Q: The target is a DUF1330 domain-containing protein from Streptomyces palmae: MADLPPGAHPRRDRGLRPPGPLRDHPPHHHAPDRRREDLTVMSAYVIAEAELTGDPRVVADYSAKLVSTIEPHGGRYLVRGAPWQVLEGESKAFTGVIEFPTPQAARRWYESPAYQEILPLRARNTRGTIMIFEGVSAP

The starting binder is a nanobody, numbered sequentially along its chain: EVKLVESGGGLVQPGGSLRLSCAASGSILRLQYMGWYRQTPGKQRDLVADINRNGKTRYGDSVKGRFTISRDNTKNTVYLQMNSLKPEDTAVYYCYGMNSEEEIYWGQGTQVTVSS

The predicted pose of the binder on its target:
Amino acid sequence: MADLPPGAHPRRDRGLRPPGPLRDHPPHHHAPDRRREDLTVMSAYVIAEAELTGDPRVVADYSAKLVSTIEPHGGRYLVRGAPWQVLEGESKAFTGVIEFPTPQAARRWYESPAYQEILPLRARNTRGTIMIFEGVSAP
Amino acid sequence: EVKLVESGGGLVQPGGSLRLSCAASGSILRLQYMGWYRQTPGKQRDLVADINRNGKTRYGDSVKGRFTISRDNTKNTVYLQMNSLKPEDTAVYYCYGMNSEEEIYWGQGTQVTVSS
Repeated sequence: MADLPPGAHPRRDRGLRPPGPLRDHPPHHHAPDRRREDLTVMSAYVIAEAELTGDPRVVADYSAKLVSTIEPHGGRYLVRGAPWQVLEGESKAFTGVIEFPTPQAARRWYESPAYQEILPLRARNTRGTIMIFEGVSAP
Repeated sequence: EVKLVESGGGLVQPGGSLRLSCAASGSILRLQYMGWYRQTPGKQRDLVADINRNGKTRYGDSVKGRFTISRDNTKNTVYLQMNSLKPEDTAVYYCYGMNSEEEIYWGQGTQVTVSS
């Protein structure tokens, strides 16, 4: 956060896991009452911040075209606008949060031909960040 | 209805000053950017200055140091103080606003003429 993490993973014993698996109670054989075999794929969130550096008309054109590029990949806006209030620090003028079913879906959207076609409209006229986050487990 | 209304344009001698105002009214609640573009006949509109809701400004190169933009968020109003005016500043000045969904609104324009 403050400075930077090394790129990869922290070191750790790769082959070592917590102390062994089970004691002597193997309830993992798909007990019908508590099967948690649902794939716990967490939703993903594309979080973006931006400020104008170029022509607002071009950015408006991008925004008008954006929603149609995200829907085919299962995305939907949760936040579009600016901070309601900045409590600490400094923010950019526009913020957005787009929810996708998986991080892979978000990545496919970003790399899709439809989005890549409009990406220059934003990238050449704003400065900011776009990041994919994996959500936490649903309650 | 959303409406941007400019005022303060007019005729001034070279070296003089003018102050433009632009007030947003209607159902616009929050404009993230407000500012001005200007247009001379036969040319494209060029950025003069704009300011975001947090006070961060942008200026066109030809006006830096001579023009100052400011805004009053409680009145949804933006101001442009234009000093050391030159004949090259003669143009129609268009107020613009951009809301948090990146939709643009334009005023009808006000003429600024810098001439002896």

A: All structures here are computed, and every change in binding reflects a model's assessment of the interface, not a measurement.

Q: The first round is D50W. The binder's Asp50, in CDR2, only grazes target Leu52. Is the mutation predicted to damage binding?

A: It is; binding suffers. Trp50 lies against target Leu52 and Thr53 and hydrogen-bonds to the Gly54 backbone, but the binder's Arg58 loses its hold on Leu52 and Gly54. The bulky ring probably displaces a useful neighbor.

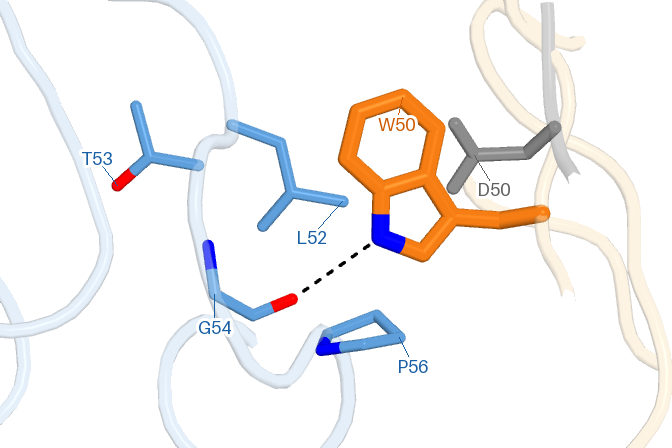
D50W beside target Leu52, Thr53 and Gly54, with the old side chain gray, the new one orange and target residues blue. Dashes in these pictures mark polar contacts in a single prediction; a bond that most other predictions lack is treated as absent in the text.

Q: Next is R58K+E102D. Arg58, in the binder's CDR2, touches target Leu52 and hydrogen-bonds to the Thr53 and Gly54 backbone. Glu102, in CDR3, meets target Val59, Ser63 and Phe94, with a hydrogen bond to Ser63. Is this variant predicted to bind more tightly than the best design so far?

A: No, far less tightly. Lys58 merely rests on target Thr53, and Asp102 reaches only Ser63. Both keep their charge but lose contacts, so either could be responsible.

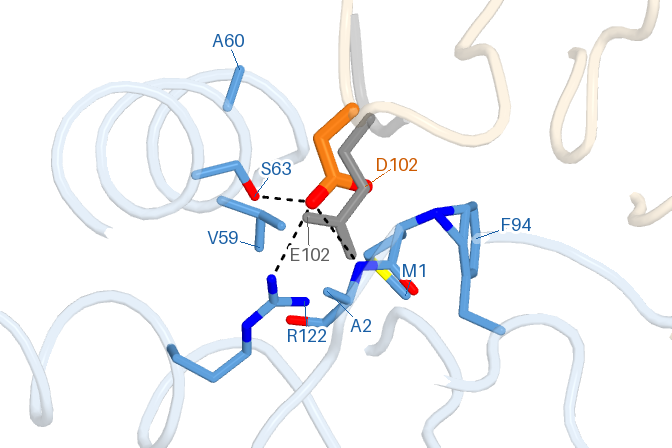
E102D with target Val59, Ser63 and Phe94.

Q: In Y33H+N52S+I104A, the binder's CDR1 residue Tyr33 starts against target Leu52, Ala93 and Phe94, hydrogen-bonded to the Leu52 backbone. Its Asn52 brushes target Ala93, and its CDR3 residue Ile104 covers target Pro56, Arg57 and Ala60. Would these mutations be expected to raise or lower binding?

A: Lower it, most likely by a lot. The model cannot place the binder reliably. Shrinking Tyr33 and Ile104 plausibly removes too much nonpolar surface, though the effects can't be separated.

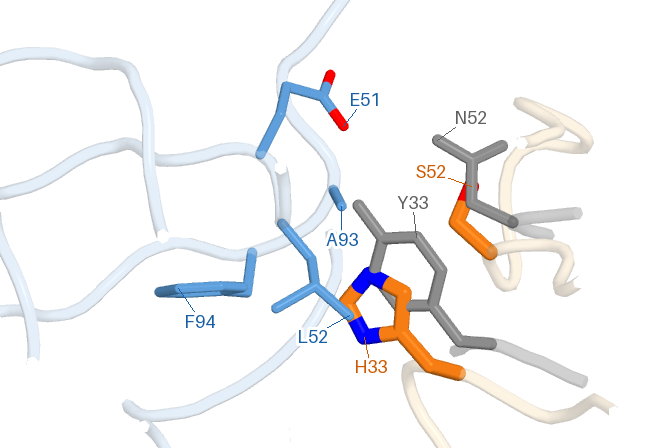
Y33H and N52S near target Leu52, Ala93 and Phe94.

Q: Does R58K alone, replacing the binder arginine that lies along target Leu52, Thr53 and Gly54, damage predicted binding?

A: It does; binding drops. Lys58 touches target Thr53 and keeps the bond to Gly54, but loses Leu52 and the Thr53 backbone bond. The salt bridge from binder Lys56 to target Glu51 also goes. Arginine's broad tip probably suits this exposed backbone better than a lone amine.

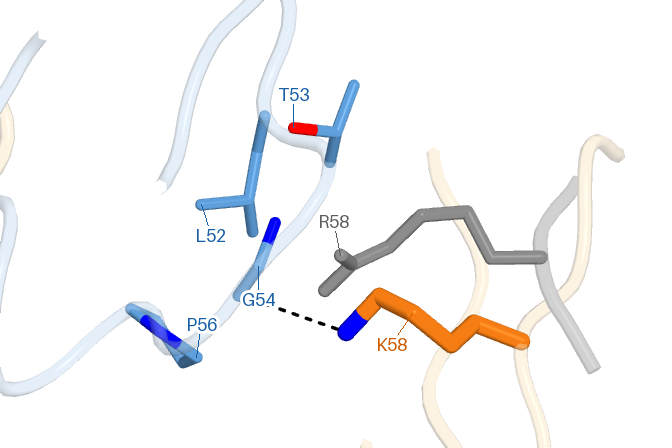
R58K with target Leu52, Thr53 and Gly54.

Q: The binder's Tyr96, at the base of CDR3, rests on target Pro56. Does Y96N bind more tightly in the model?

A: No, less tightly. Asn96 hardly reaches Pro56, and binder Met98 loses target Ala60. Aromatic rings stack well against proline, which a small amide probably can't replicate.

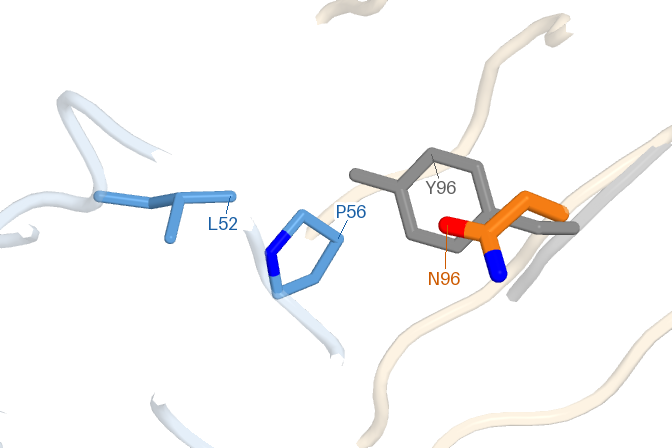
Y96N beside target Pro56 and Leu52.

Q: Y33R+S100F changes the binder's tyrosine on target Leu52, Ala93 and Phe94, and its CDR3 serine on target Gly81. Should binding rise or fall?

A: It is predicted to fall sharply. Phe100 touches target Gly81 and Ala82, but Arg33 keeps only Leu52, and binder Gln32 and Met98 lose target Phe94. A charge on this nonpolar patch is a plausible cause, though Phe100 may contribute.

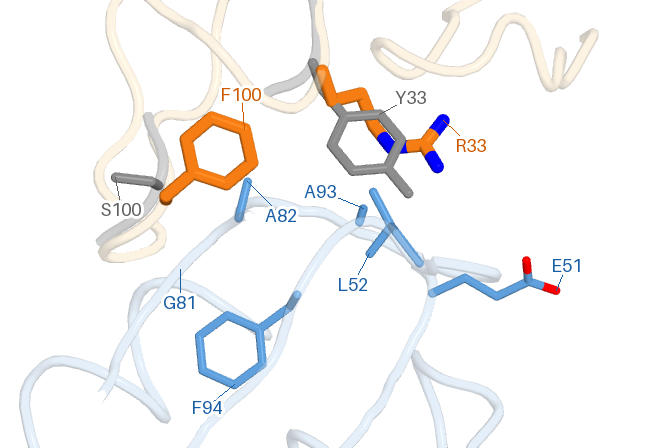
S100F and Y33R with target Leu52, Gly81, Ala82 and Phe94.

Q: R58N+I104L alters the binder's Arg58, bonded to the target's Thr53 and Gly54 backbone, and its Ile104, on target Pro56, Arg57 and Ala60. Is damage expected?

A: Yes, predicted binding weakens. Leu104 keeps isoleucine's partners, but Asn58 makes no lasting contact and the binder shifts position. Asparagine is probably too short to stand in for arginine.

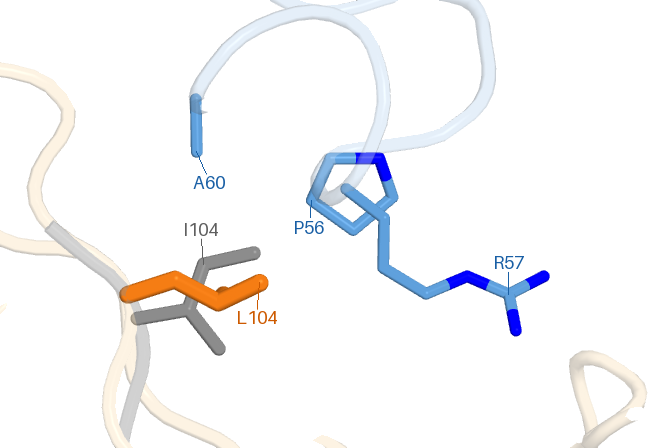
I104L against target Pro56, Arg57 and Ala60.

Q: Y33K changes only the binder's tyrosine over target Leu52, Ala93 and Phe94. Is the modelled binding tighter?

A: No, much weaker, with no dependable placement of the binder. This isolates position 33: a flexible, charged chain apparently cannot replace a ring that both covers the patch and bonds to its backbone.

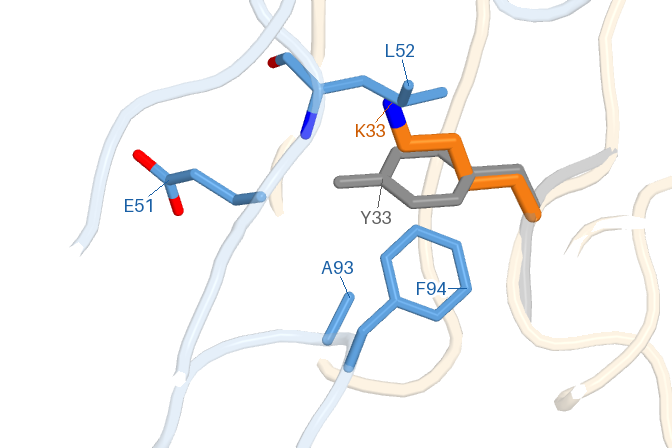
Y33K laid onto the earlier design's pose, with target Leu52, Ala93 and Phe94.

Q: The binder's Glu102 lies across target Val59 and Phe94 and hydrogen-bonds to Ser63. Would E102M be expected to raise or lower binding?

A: Raise it, most likely. Met102 touches the same residues without the hydrogen bond. This largely nonpolar spot seems to want length without charge, which also fits the shorter aspartate's lost contacts. E102M is carried forward.

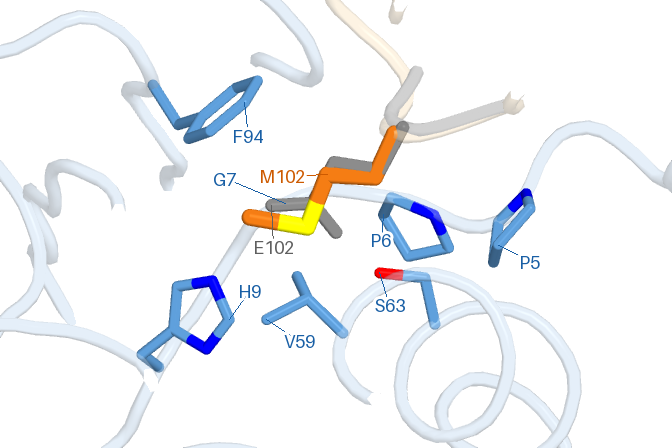
E102M with target Val59, Ser63 and Phe94.

Q: Now N54K+M98L. The binder's Asn54, in CDR2, hydrogen-bonds to target Ser91, and its Met98, in CDR3, now touches target Leu52, Pro56, Ala60 and Phe94. Does the pair harm predicted binding?

A: It doesn't; binding improves. Lys54 forms a salt bridge with target Glu90 and retains the Ser91 backbone bond, while Leu98 keeps Pro56 and Phe94. Binder Ser100 gains target Ala82, though Lys56 loses its bridge to target Glu51. The new charge pairing may help, but neither mutation is tested alone. Both are kept.

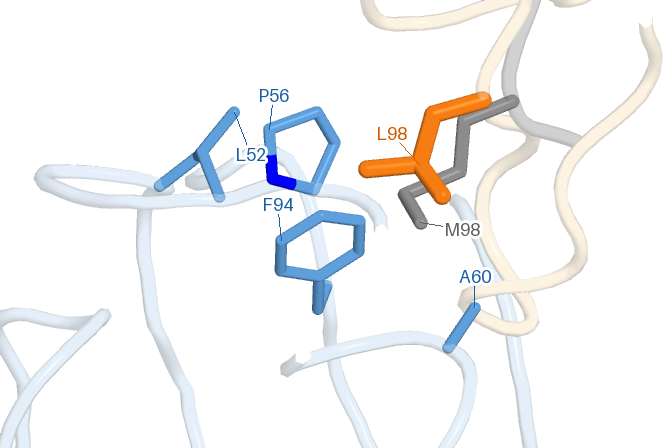
M98L with target Leu52, Pro56, Ala60 and Phe94.

Q: D50T+I104V changes the binder's Asp50, just within reach of target Leu52, and its Ile104, on target Pro56, Arg57 and Ala60. Is tighter binding predicted?

A: No, looser. Thr50 has no stable partner, and Val104 retains only Ala60. Valine is a carbon shorter, so thinner coverage of the target's helix is the likelier explanation.

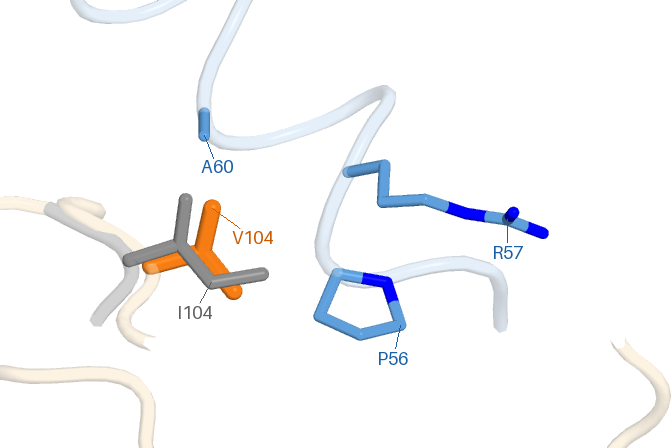
I104V beside target Pro56, Arg57 and Ala60.

Q: In K54D+N99Q+I104M, the binder's Lys54 starts paired with target Glu90, its CDR3 Asn99 skims target Phe94, and its Ile104 covers the same helix. Which way would binding be expected to move?

A: Down, most likely a long way. Asp54 puts negative charge beside target Glu90, Gln99 only brushes Ala82, and Met104 loses Ala60. Binder Tyr33 also loses target Phe94. Repulsion is a reasonable suspect, but the blame may be shared.

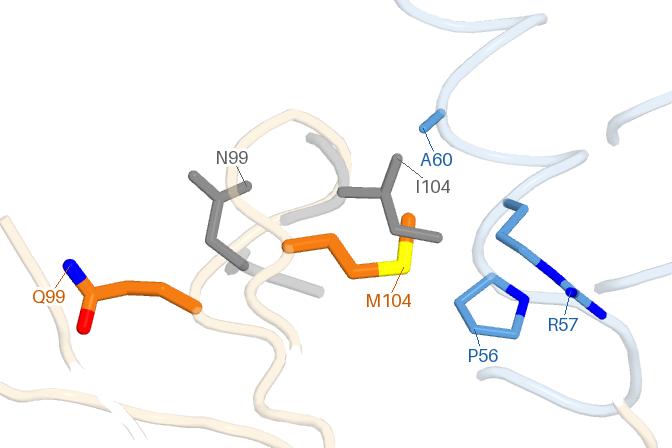
I104M and N99Q with target Pro56, Arg57 and Ala60.

Q: Y33F+D50H+N99Q removes the hydroxyl from the binder's Tyr33, which bonds to the target's Leu52 backbone. It also replaces Asp50 and Asn99, which lightly touch target Leu52 and Phe94, respectively. Does predicted binding suffer?

A: It does, severely, and the model finds no convincing arrangement. The hydroxyl may matter as well as the ring, but His50 or Gln99 could also be responsible.

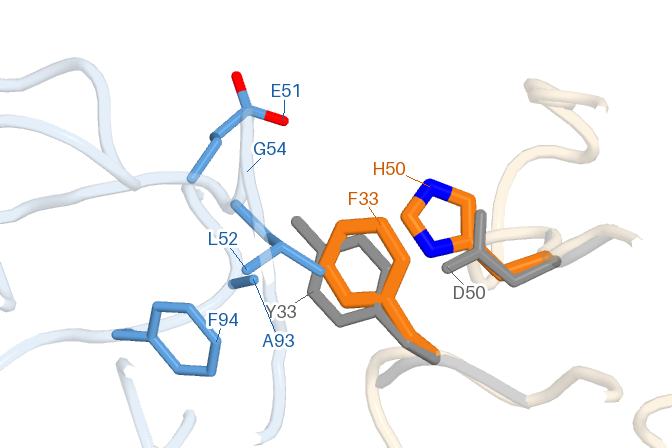
Y33F and D50H laid onto the earlier design's pose, near target Leu52, Gly54 and Phe94.

Q: The binder's Lys56, in CDR2, now sits near the like charge of target Arg127. Does K56R bind more tightly in the prediction?

A: No, about as tightly. Arg56 leaves a positive charge in the same neighborhood, so presumably little changes. It isn't adopted here.

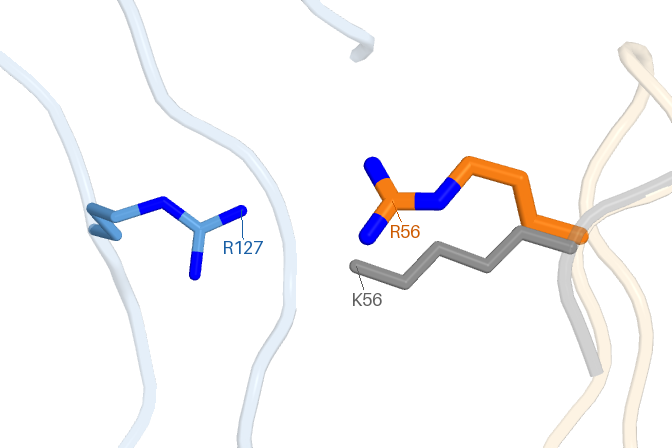
K56R near target Arg127.

Q: K56R+I104L pairs that swap near target Arg127 with a change to the binder's isoleucine on target Pro56, Arg57 and Ala60. Would it raise or lower predicted binding?

A: Neither; it would likely leave binding unchanged. Arg56 makes no consistent contact, and Leu104 preserves isoleucine's. Leucine seems tolerated, which points to R58N as the trouble in their earlier pairing. The best design so far stands.

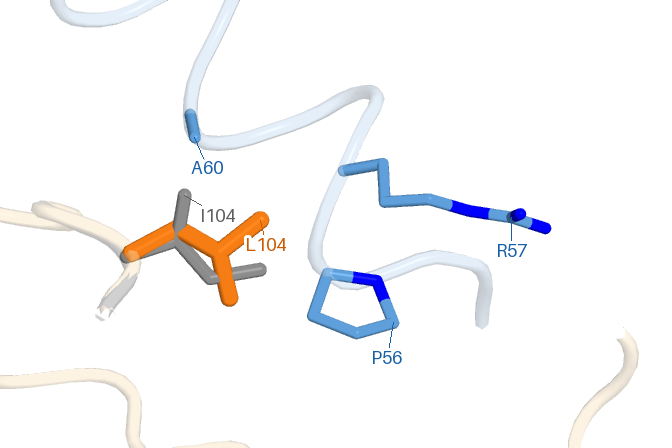
I104L with target Pro56, Arg57 and Ala60.

Q: The binder's Gln32, in CDR1, now lies against target Ala93. Is Q32Y predicted to damage binding?

A: It isn't; binding is stable. Tyr32 also rests on Ala93, while binder Ser100 moves its hydrogen bond from the target's Ala82 backbone to Ala93. The ring finds no extra partner, and Gln32 stays.

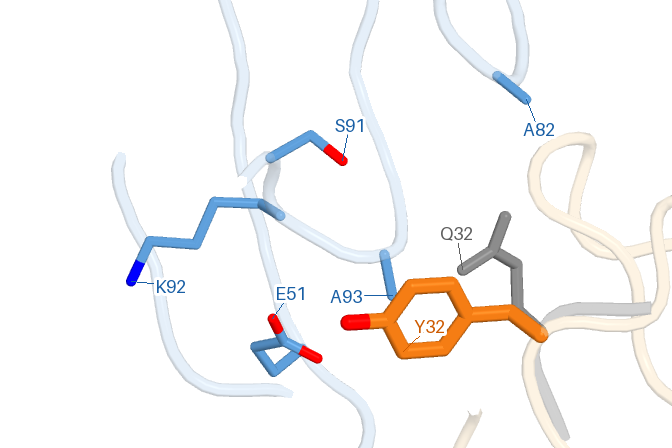
Q32Y with target Ala82 and Ala93.

Q: Next is N52S+K56R+E101I. The binder's Asn52 now grazes target Glu51, and its Lys56 is near target Arg127. Its Glu101, in CDR3, leans on target Arg80 and bonds through its own backbone to target Ser63. Is modelled binding tighter?

A: Yes, tighter. Ser52 has no firm contact, Arg56 remains near Arg127, and Ile101 keeps glutamate's contacts. Binder Gln32 regains target Phe94, while Lys54 loses its salt bridge to target Glu90. These contacts don't clearly explain the gain. K56R alone was neutral, suggesting a role for N52S or E101I. All are carried forward.

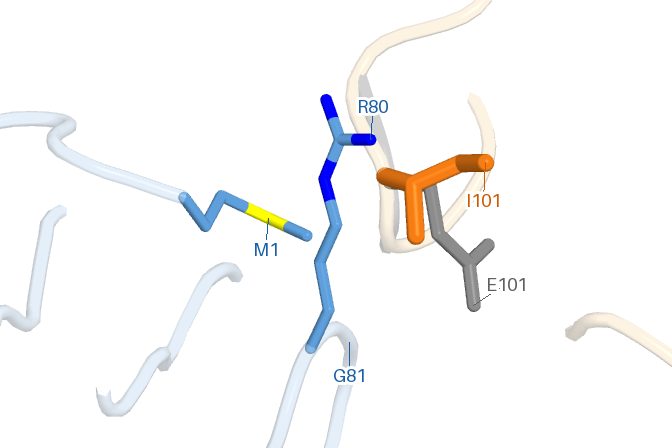
E101I beside target Arg80 and Gly81.

Q: R56Q removes the binder's positive charge near target Arg127. Should that raise or lower binding?

A: Neither; predicted binding is about the same. Gln56 only skims target Glu51. The nearby like charges apparently cost little, and Arg56 stays.

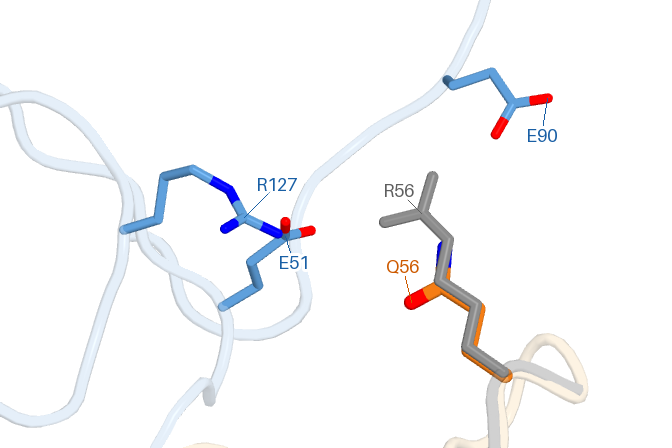
R56Q with target Glu51, Glu90 and Arg127.

Q: Which design is best overall?

A: The one carrying N52S+N54K+K56R+M98L+E101I+E102M, predicted to bind far better than the start, with a confidently modelled interface: EVKLVESGGGLVQPGGSLRLSCAASGSILRLQYMGWYRQTPGKQRDLVADISRKGRTRYGDSVKGRFTISRDNTKNTVYLQMNSLKPEDTAVYYCYGLNSIMEIYWGQGTQVTVSS

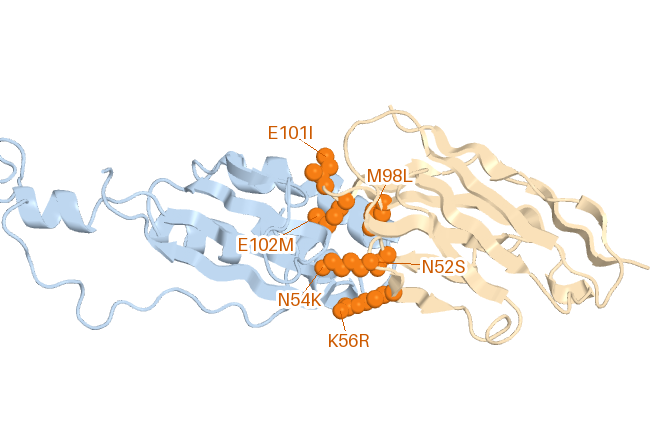
The final complex, with the target pale blue, the binder pale orange and side chains that differ from the start as orange spheres.

Q: What does this target want from a binder?

A: The predictions favor covering its nonpolar surface while hydrogen-bonding to the exposed backbone alongside. Binder Tyr33 does both at target Leu52, Ala93 and Phe94, and every variant replacing it fares far worse. Binder Arg58 suits the target's Thr53 and Gly54 backbone better than lysine does.

Along the target's helix, they favor an aromatic binder residue at 96 against Pro56, and isoleucine or leucine at 104 over Pro56, Arg57 and Ala60. Binder position 102 prefers a long, uncharged chain such as methionine, which in the final design meets target Val59, Tyr62, Ser63 and Phe94. Binder Leu98, on target Leu52, Pro56 and Phe94, fits this pattern, though it arrives with Lys54. Binder positions 32 and 56 tolerate the changes tried.

The predictions argue against lysine or arginine at binder position 33, tryptophan at 50, and shorter side chains at 58 and 96. Less certainly, since these come only in combinations, they also disfavor shortening 102 or 104, or placing an acid at 54 beside target Glu90.